# Nanobody variants against the toxin RelE

The target is the bacterial addiction module toxin RelE.

Target sequence: MQCTLRYTSHALKDLEQLDKKMTKRILDKLDWFVAQVQPLSFAKKLKNSDLGTYRFRVGDYRILFDIEENTSKVSILMILRIKHRKEAYGL

Starting nanobody, numbered sequentially along the chain: EVQLVESGGGLVQPGGSLTLSCAASGFTVSSYFMAWYRQAPGKKRELVAFILRDGVTYYMDSVKGRFTISRDNAKNSVYLQMNSLRAEDTAVYYCAAHDYSSNLTSWGQGTLVTVSS

Folding the sequences together gives this model.
């Protein structure tokens, strides 16, 4: 599965609110996830959530995202929100 | 009123360099999350690089070490320095402004970069 990352404007604001070391850690880890043979093996599929279909974990943060799959050879992994675990109950 | 105008695209040989420019009007580039995207024929528009308001930058893996995004607040402009160009970099490049309050993205009309021997 080949993926490319995109970020919503809300996700970019979430990143900006983190200190620079945490922002770099999250961005680097997201690049690592999408480079794997099966990126979704590192994700939890969320049920009954309006915040997103999937999440990754990076330290105390939860990265909420959707995937656009179509007849294209490359899927878009859309990062929606980046939330601290204390703000991300059940996610 | 919000406008983004890209320039600097063209035909270049593999290994060459180009500097893309994005002149903004109707808003201040330092107040938005600025980004470059590209779209090759038959592909989805993909994120190339962004720069946050505090100066943190991101690059897609295939351009890391070759491309540099920068912002000049005095000229209200954003740039993409592209070095060591490859055929796979051939695309229309779009400047984008991300408005975090509305979660909307404003786009320029794009500038074509062709890397061919």
């Amino acid at each position: 599965m080949q993926c490319t990352l995109r970020y919503t404007s809300h996700a970019l604001k979430d990143l900006e609110q983190l200190d620079k070391k945490m922002t770099k850690r999250i961005l680097d880890k997201l690049d690592w996830f999408v480079a794997q043979v099966q990126p979704l093996s590192f994700a939890k599929k969320l049920k009954n959530s309006d915040l997103g279909t999937y999440r990754f974990r990076v330290g105390d943060y939860r990265i909420l995202f959707d995937i656009e799959e179509n007849t294209s050879k490359v899927s878009i992994l859309m990062i929606l929100r980046i939330k601290h675990r204390k703000e991300a109950y059940g996610l | 009123e919000v406008q983004l105008v890209e320039s600097g695209g063209g035909l270049v040989q593999p290994g060459g360099s180009l500097t893309l420019s994005c002149a903004a009007s109707g808003f201040t580039v330092s107040s938005y999350f600025m980004a470059w995207y590209r779209q090759a024929p038959g592909k989805k528009r993909e994120l190339v690089a962004f720069i946050l308001r505090d100066g943190v930058t991101y690059y897609m893996d295939s351009v890391k070490g070759r491309f540099t995004i920068s912002r000049d607040n005095a000229k209200n402009s954003v740039y993409l320095q592209m070095n060591s160009l490859r055929a796979e970099d051939t695309a229309v490049y779009y400047c984008a402004a991300h408005d975090y309050s509305s979660n909307l993205t404003s786009w320029g009309q794009g500038t074509l970069v062709t890397v061919s021997s």

All structures and binding outcomes here are computed predictions; none has been measured.

## CDR1 and CDR3 around target Lys13

Binder Phe33, in CDR1, rests against target Leu12, Lys13 and Glu16. What happens to binding with the mutation F33N?

Result: Predicted binding decreases sharply, so the starting design remains the parent sequence, the best so far and the basis for the next candidate. The variant has no reliable modelled pose. In this setting, a small amide probably cannot replace the ring's broad contact with the target helix.

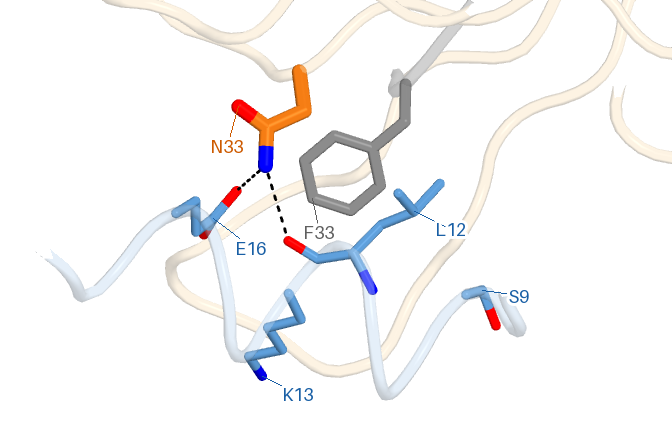
F33N near target Ser9, Leu12, Lys13 and Glu16, with the old side chain gray, the new one orange and target residues blue. The close-ups each come from a single predicted structure, whose polar contacts are dashed; the discussion ignores those that don't recur across predictions.

In CDR3, binder Tyr100 lies against target Lys13. How does Y100S alter recognition of the target?

Result: Predicted recognition improves, and this candidate becomes the parent sequence. Ser100 still touches Lys13, so the contacts alone do not explain the gain. A small polar residue may simply be easier to accommodate than a ring.

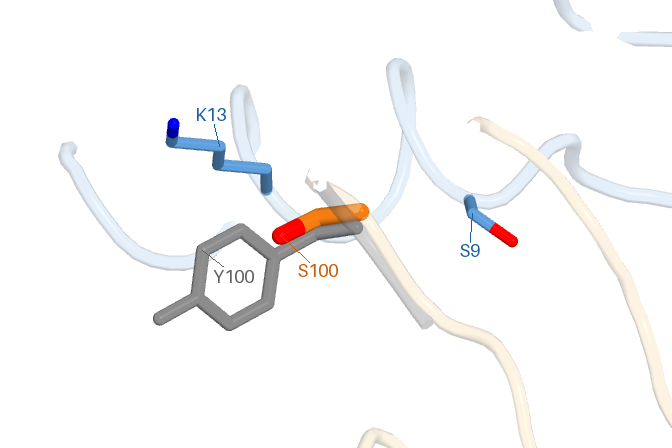
Y100S beside target Ser9 and Lys13.

Binder Ser100 now makes that contact with target Lys13. Can the S100L candidate out-bind the parent sequence?

Result: No, it is predicted to fall far short. Leu100 reaches target Ser9 as well as Lys13, but binder His98 and Leu104 lose their hydrogen bonds to Ser9. The branched, oily side chain may crowd a site that depends on precise polar contacts.

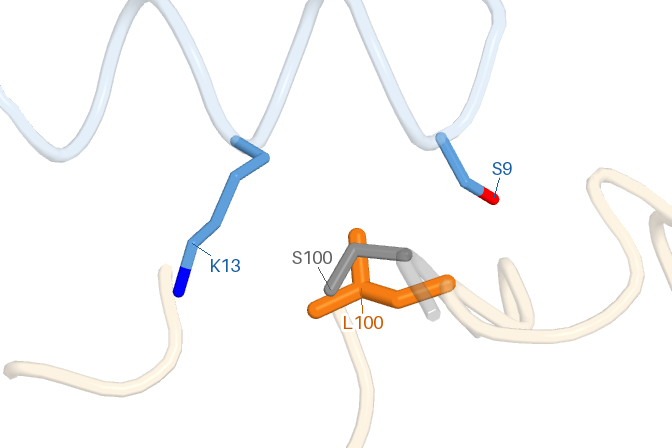
S100L beside target Ser9 and Lys13.

## The contacts with target Asp31, Ser9 and His10

Binder Tyr58, in CDR2, leans on target Leu27 and Asp31 and hydrogen-bonds to the latter. Would you keep Y58F or drop it?

Result: Drop it; predicted binding suffers badly. Phe58 touches both residues but makes no hydrogen bond, and the salt bridge from binder Lys64 moves from target Asp31 to Asp28. Since only a hydroxyl is removed, its bond to Asp31 is probably important.

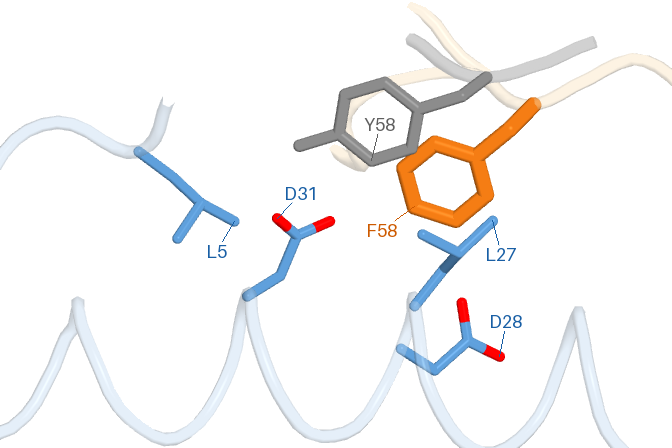
Y58F with target Leu5, Leu27, Asp28 and Asp31.

Binder His98, in CDR3, hydrogen-bonds to target Ser9 and nestles against Ser9 and Leu12. Does H98R improve or worsen binding?

Result: It greatly worsens predicted binding, and no dependable pose emerges. Arginine can donate hydrogen bonds, but its long, charged side chain may not fit the space that holds histidine's compact ring.

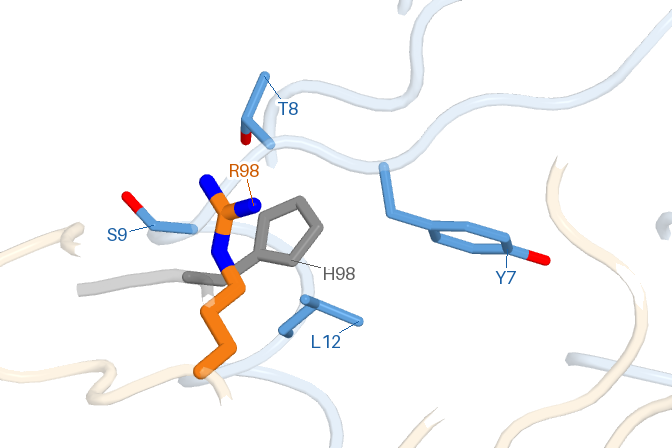
H98R with target Tyr7, Thr8, Ser9 and Leu12.

H98S puts a small hydroxyl side chain where the binder's histidine meets target Ser9 and Leu12. What does that do to affinity?

Result: It lowers predicted affinity steeply. Ser98 only grazes Ser9, and binder Asn103 and Leu104 lose hydrogen bonds to target His10 and Ser9, respectively. Serine seems too short to brace CDR3 against the helix.

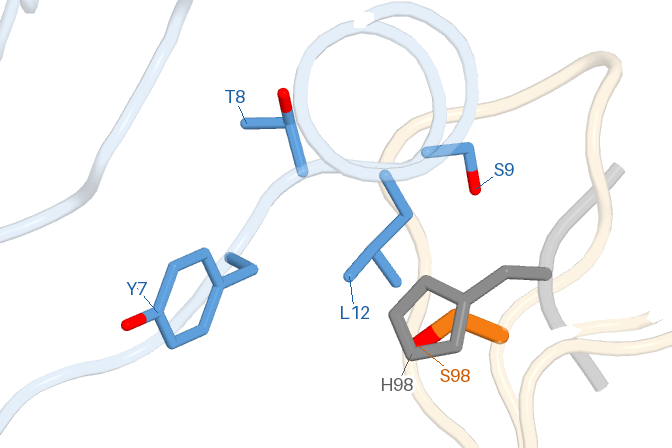
H98S with target Tyr7, Thr8, Ser9 and Leu12.

Suppose H98I replaces the same binder ring, next to target Ser9 and Leu12, with a branched hydrocarbon. What happens to binding?

Result: Computed binding decreases greatly, and the binder's placement is uncertain. Isoleucine could in principle suit Leu12, but its side chain cannot hydrogen-bond to Ser9, which is a likely part of the cost.

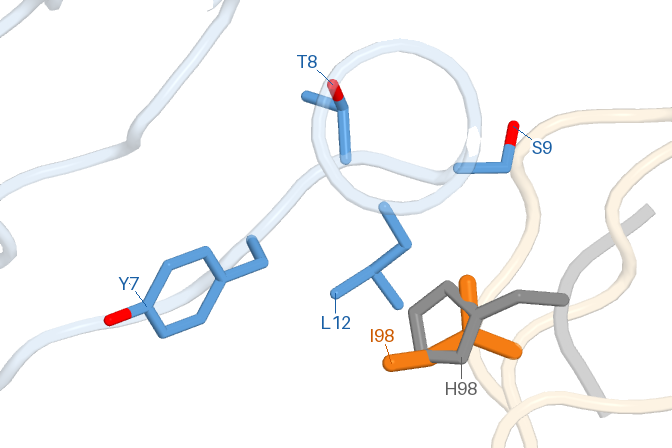
H98I with target Tyr7, Thr8, Ser9 and Leu12.

Binder Asn103 hydrogen-bonds to the backbone of target Ser9 and His10 and sits against His10. How does N103P alter recognition?

Result: Modelled recognition becomes much worse. Pro103 just brushes Ser9, and although the backbone of binder Ser102 gains a hydrogen bond to that residue, binder His98 loses its own. Proline lacks asparagine's side-chain amide, and its rigid ring may also reshape the loop.

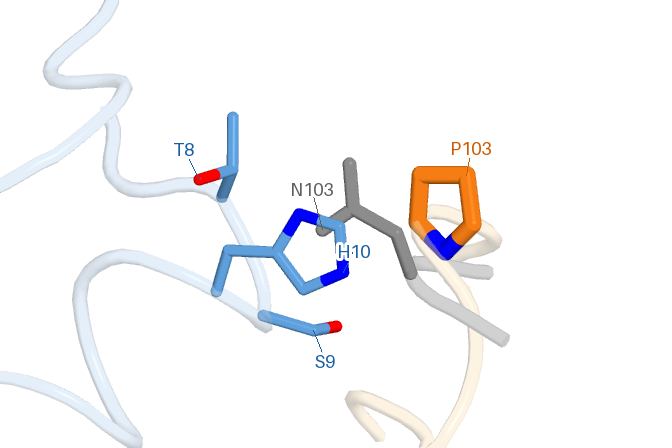
N103P near target Thr8, Ser9 and His10.

Y58V shortens binder Tyr58, which spans target Leu27 and Asp31. Can this candidate out-bind the parent sequence?

Result: No, its predicted binding is far weaker, with no trustworthy pose to inspect. Valine has no hydroxyl for Asp31 and probably too little reach to cover Leu27.

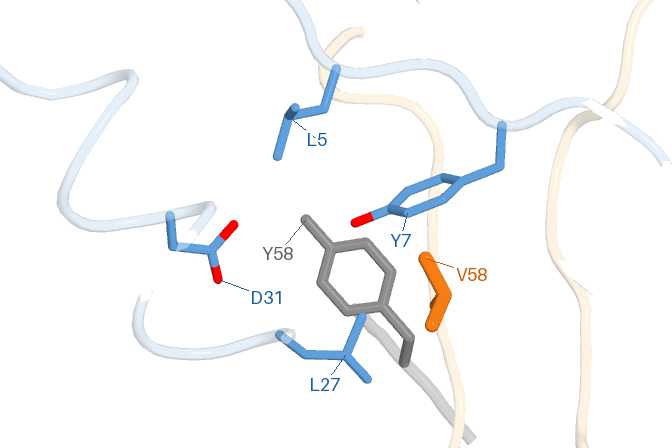
Y58V with target Leu5, Tyr7, Leu27 and Asp31.

Y58W places a larger ring where the binder's tyrosine touches target Leu27 and bonds to Asp31. Would you keep it or drop it?

Result: Drop it; modelled binding suffers heavily. Trp58 hydrogen-bonds to Asp31 and touches target Tyr7 and Leu27, while binder Asp54 gains contact with target Lys20. However, binder Lys44, Leu47 and Leu52 lose contact with target Ile76, Tyr7 and Leu12, respectively. The hydrogen bond is apparently not enough when extra bulk shifts the surrounding fit.

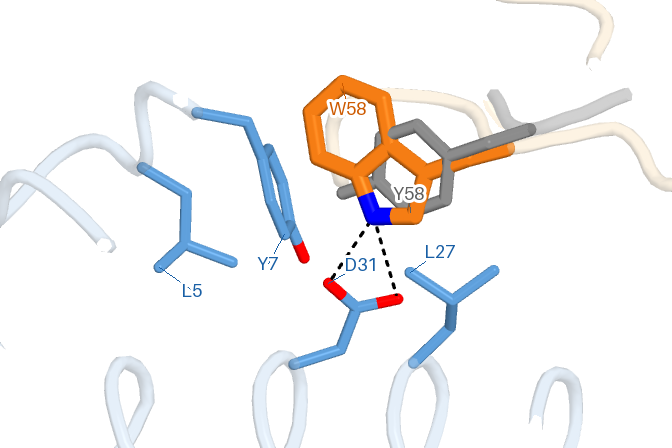
Y58W with target Leu5, Tyr7, Leu27 and Asp31.

H98E swaps the binder histidine that engages target Ser9 and Leu12 for an acid. Does it improve or worsen binding?

Result: It worsens predicted binding by a wide margin. Glu98 retains both the Ser9 hydrogen bond and the Leu12 contact. Yet binder Asn103 loses its bond to the target His10 backbone, and binder Leu52 and Ser100 part from target Leu15 and Lys13. Histidine's shape and usually neutral state may help its neighbours sit properly.

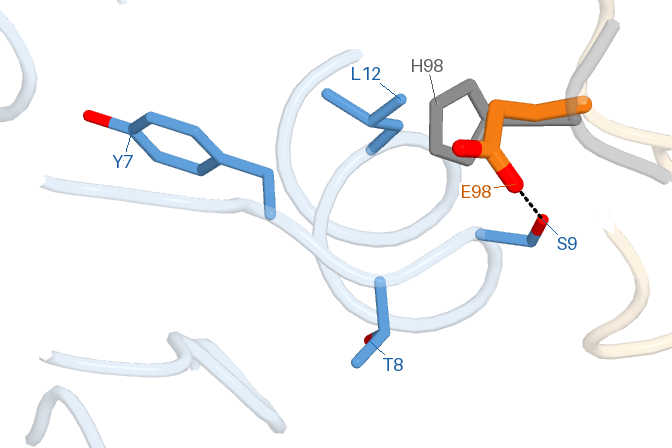
H98E with target Tyr7, Thr8, Ser9 and Leu12.

N103A removes the amide through which binder Asn103 holds the backbone of target Ser9 and His10. What does it do to affinity?

Result: It lowers expected affinity greatly. Ala103 scarcely reaches either residue, and binder Ser100 slips off target Lys13. Alanine lacks proline's backbone constraints, so the missing amide is the likeliest shared reason for both losses.

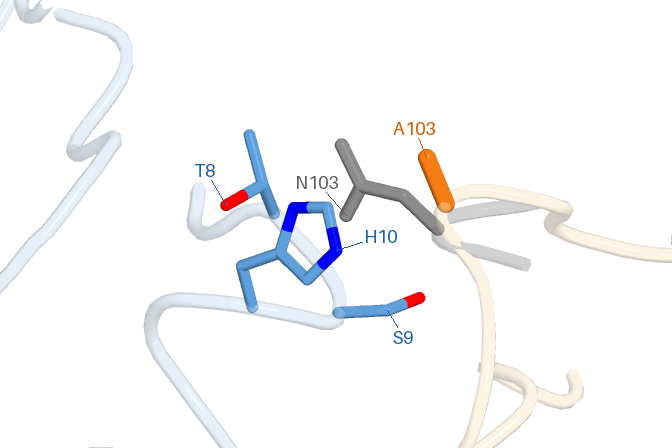
N103A near target Thr8, Ser9 and His10.

## The target surface from Ser9 to Lys20

In the parent sequence carrying Y100S, binder Phe33 still covers target Leu12, Lys13 and Glu16. What happens to binding with F33N here?

Result: Predicted binding again decreases sharply, and the pose is unresolved. Ser100 apparently does not compensate for losing the ring.

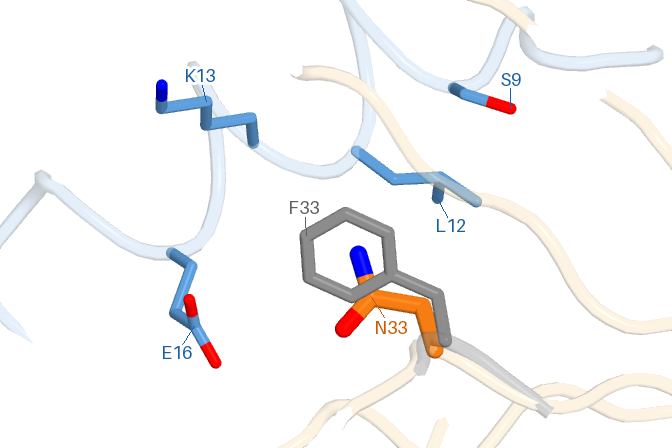
F33N laid onto the earlier design's pose, with target Ser9, Leu12, Lys13 and Glu16.

Binder Arg53, in CDR2, lies along target Glu16, forming a salt bridge and a hydrogen bond from its own backbone. How does R53L alter recognition?

Result: Predicted recognition deteriorates severely, leaving no convincing pose. Leucine retains the backbone group but has no positive charge, which suggests that pairing with Glu16 is what the arginine contributes.

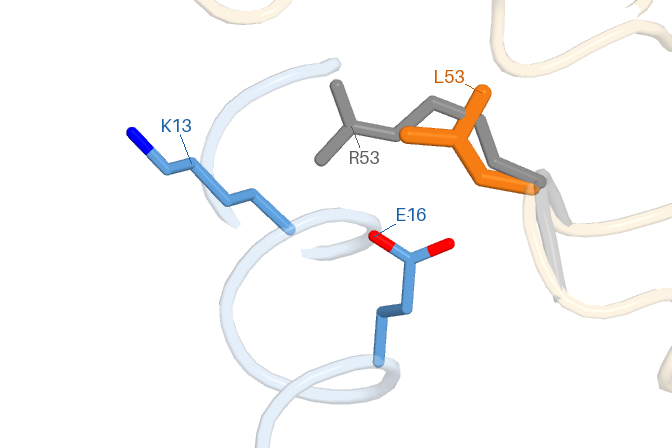
R53L laid onto the earlier design's pose, with target Lys13 and Glu16.

Binder Asp99 hydrogen-bonds through its backbone to target Ser9. Can the D99E candidate out-bind the parent sequence?

Result: No, the prediction is roughly a tie, and Asp99 stays. Glu99 preserves the backbone bond. Binder Ser102 and Asn103 gain hydrogen bonds to target Ser9 and His10, respectively, while binder His98 loses its hold on Ser9. These shifts may approximately cancel.

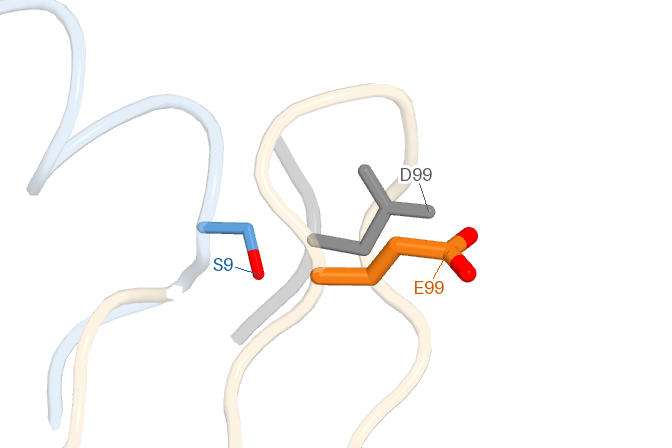
D99E beside target Ser9.

D99I makes that binder position hydrophobic, where aspartate's backbone bonds to target Ser9. Would you keep it or drop it?

Result: Drop it; computed binding suffers greatly, and the complex cannot be modelled with confidence. A backbone contact does not by itself explain this. Because glutamate is tolerated, the loop may need an acidic residue here, or may resist branching so close to its backbone.

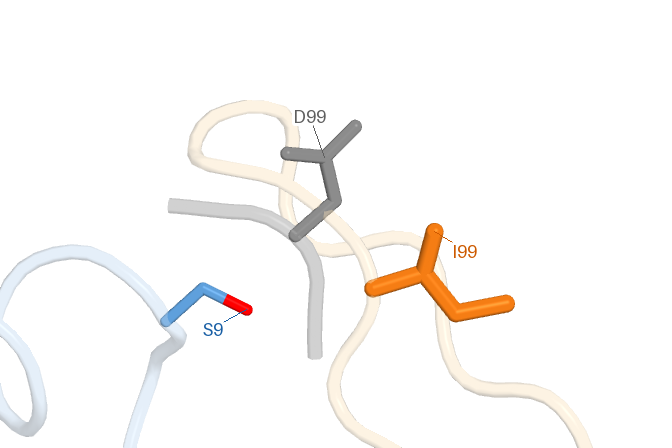
D99I beside target Ser9.

H98Y exchanges the binder ring that contacts target Ser9 and Leu12 for a larger one bearing a hydroxyl. Does it improve or worsen binding?

Result: It makes predicted binding far worse, with no well-defined pose. Tyrosine probably carries its polar group too far out. With the other substitutions here, this suggests that the site needs histidine's particular combination of size, shape and hydrogen bonding.

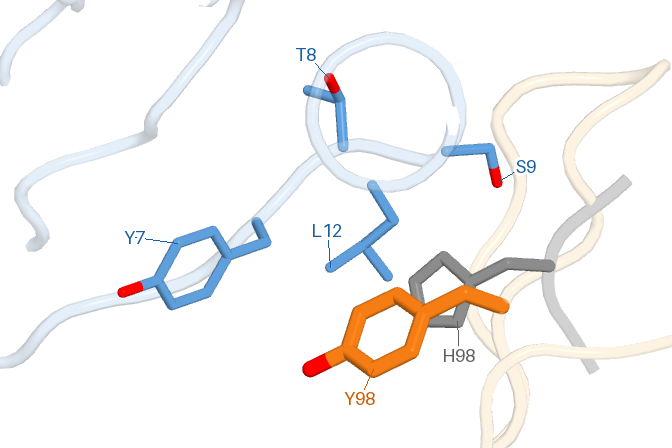
H98Y with target Tyr7, Thr8, Ser9 and Leu12.

Binder Asp54 makes a backbone hydrogen bond to target Glu16, with their negative charges close together. What does D54N do to affinity?

Result: It raises predicted affinity, and Y100S+D54N becomes the parent sequence. Asn54 keeps the backbone bond, adds another to target Lys20, and settles against both residues. A neutral amide of similar size probably relieves repulsion from Glu16 and lets CDR2 sit closer.

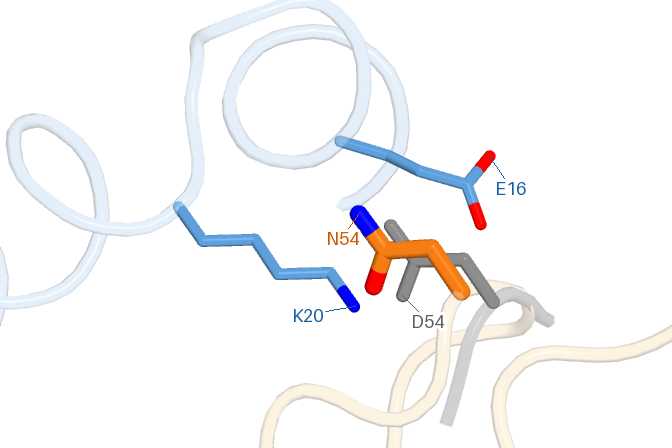
D54N near target Glu16 and Lys20.

With Y100S+D54N in place, binder Phe33 contacts target Leu12, Lys13 and Glu16. What happens to binding with F33N here?

Result: Predicted binding increases, and the mutation joins the parent sequence. Asn33 touches only Leu12. Binder Arg53 and Asn54 lose their backbone hydrogen bonds to Glu16, while the Asn54 side chain gains one to the Glu16 backbone. Only D54N separates this candidate from the previous F33N candidate, so the effect at position 33 depends on position 54. Perhaps a better-seated CDR2 makes the ring dispensable and can rearrange once it is gone.

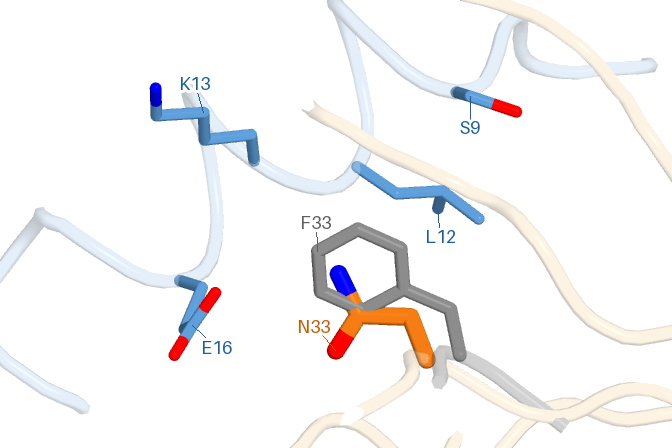
F33N near target Ser9, Leu12, Lys13 and Glu16.

## The interface as a whole

The best candidate is F33N+D54N+Y100S. It is predicted to bind far better than the starting design, and its interface is modelled with confidence.

Final sequence: EVQLVESGGGLVQPGGSLTLSCAASGFTVSSYNMAWYRQAPGKKRELVAFILRNGVTYYMDSVKGRFTISRDNAKNSVYLQMNSLRAEDTAVYYCAAHDSSSNLTSWGQGTLVTVSS

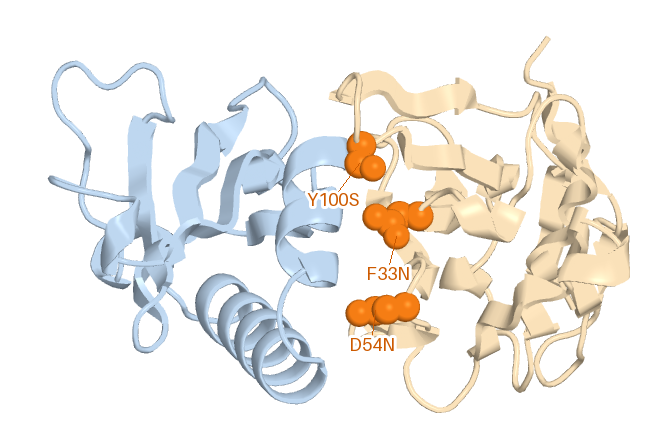
The final complex, with the target pale blue, the binder pale orange and the side chains that differ from the start as orange spheres.

What does RelE want from a binder? At target Ser9, His10 and Leu12, the predictions favor a closely fitted CDR3, with histidine at 98, asparagine at 103 and a backbone hydrogen bond from Leu104. Either acid serves at binder position 99, and small, polar serine does best at 100.

Around target Glu16 and Lys20, they favor positive Arg53 and neutral Asn54 on the binder. Binder position 33 prefers phenylalanine while 54 is aspartate, but asparagine once 54 is asparagine. At target Leu27 and Asp31, they favor binder Tyr58, apparently for both its ring size and its hydroxyl, alongside a salt bridge from binder Lys64. Binder Leu47, Phe50 and Leu52 cover the hydrophobic surface formed by target Tyr7, Leu12, Leu15 and Leu27, though no candidate tests them directly.

The predictions argue against a negative charge beside target Glu16, branched hydrophobic residues at binder positions 99 and 100, and replacing binder Arg53, Tyr58, His98 or Asn103. Even substitutes that keep the original hydrogen bond, as at 58 and 98, can cost contacts elsewhere on the interface.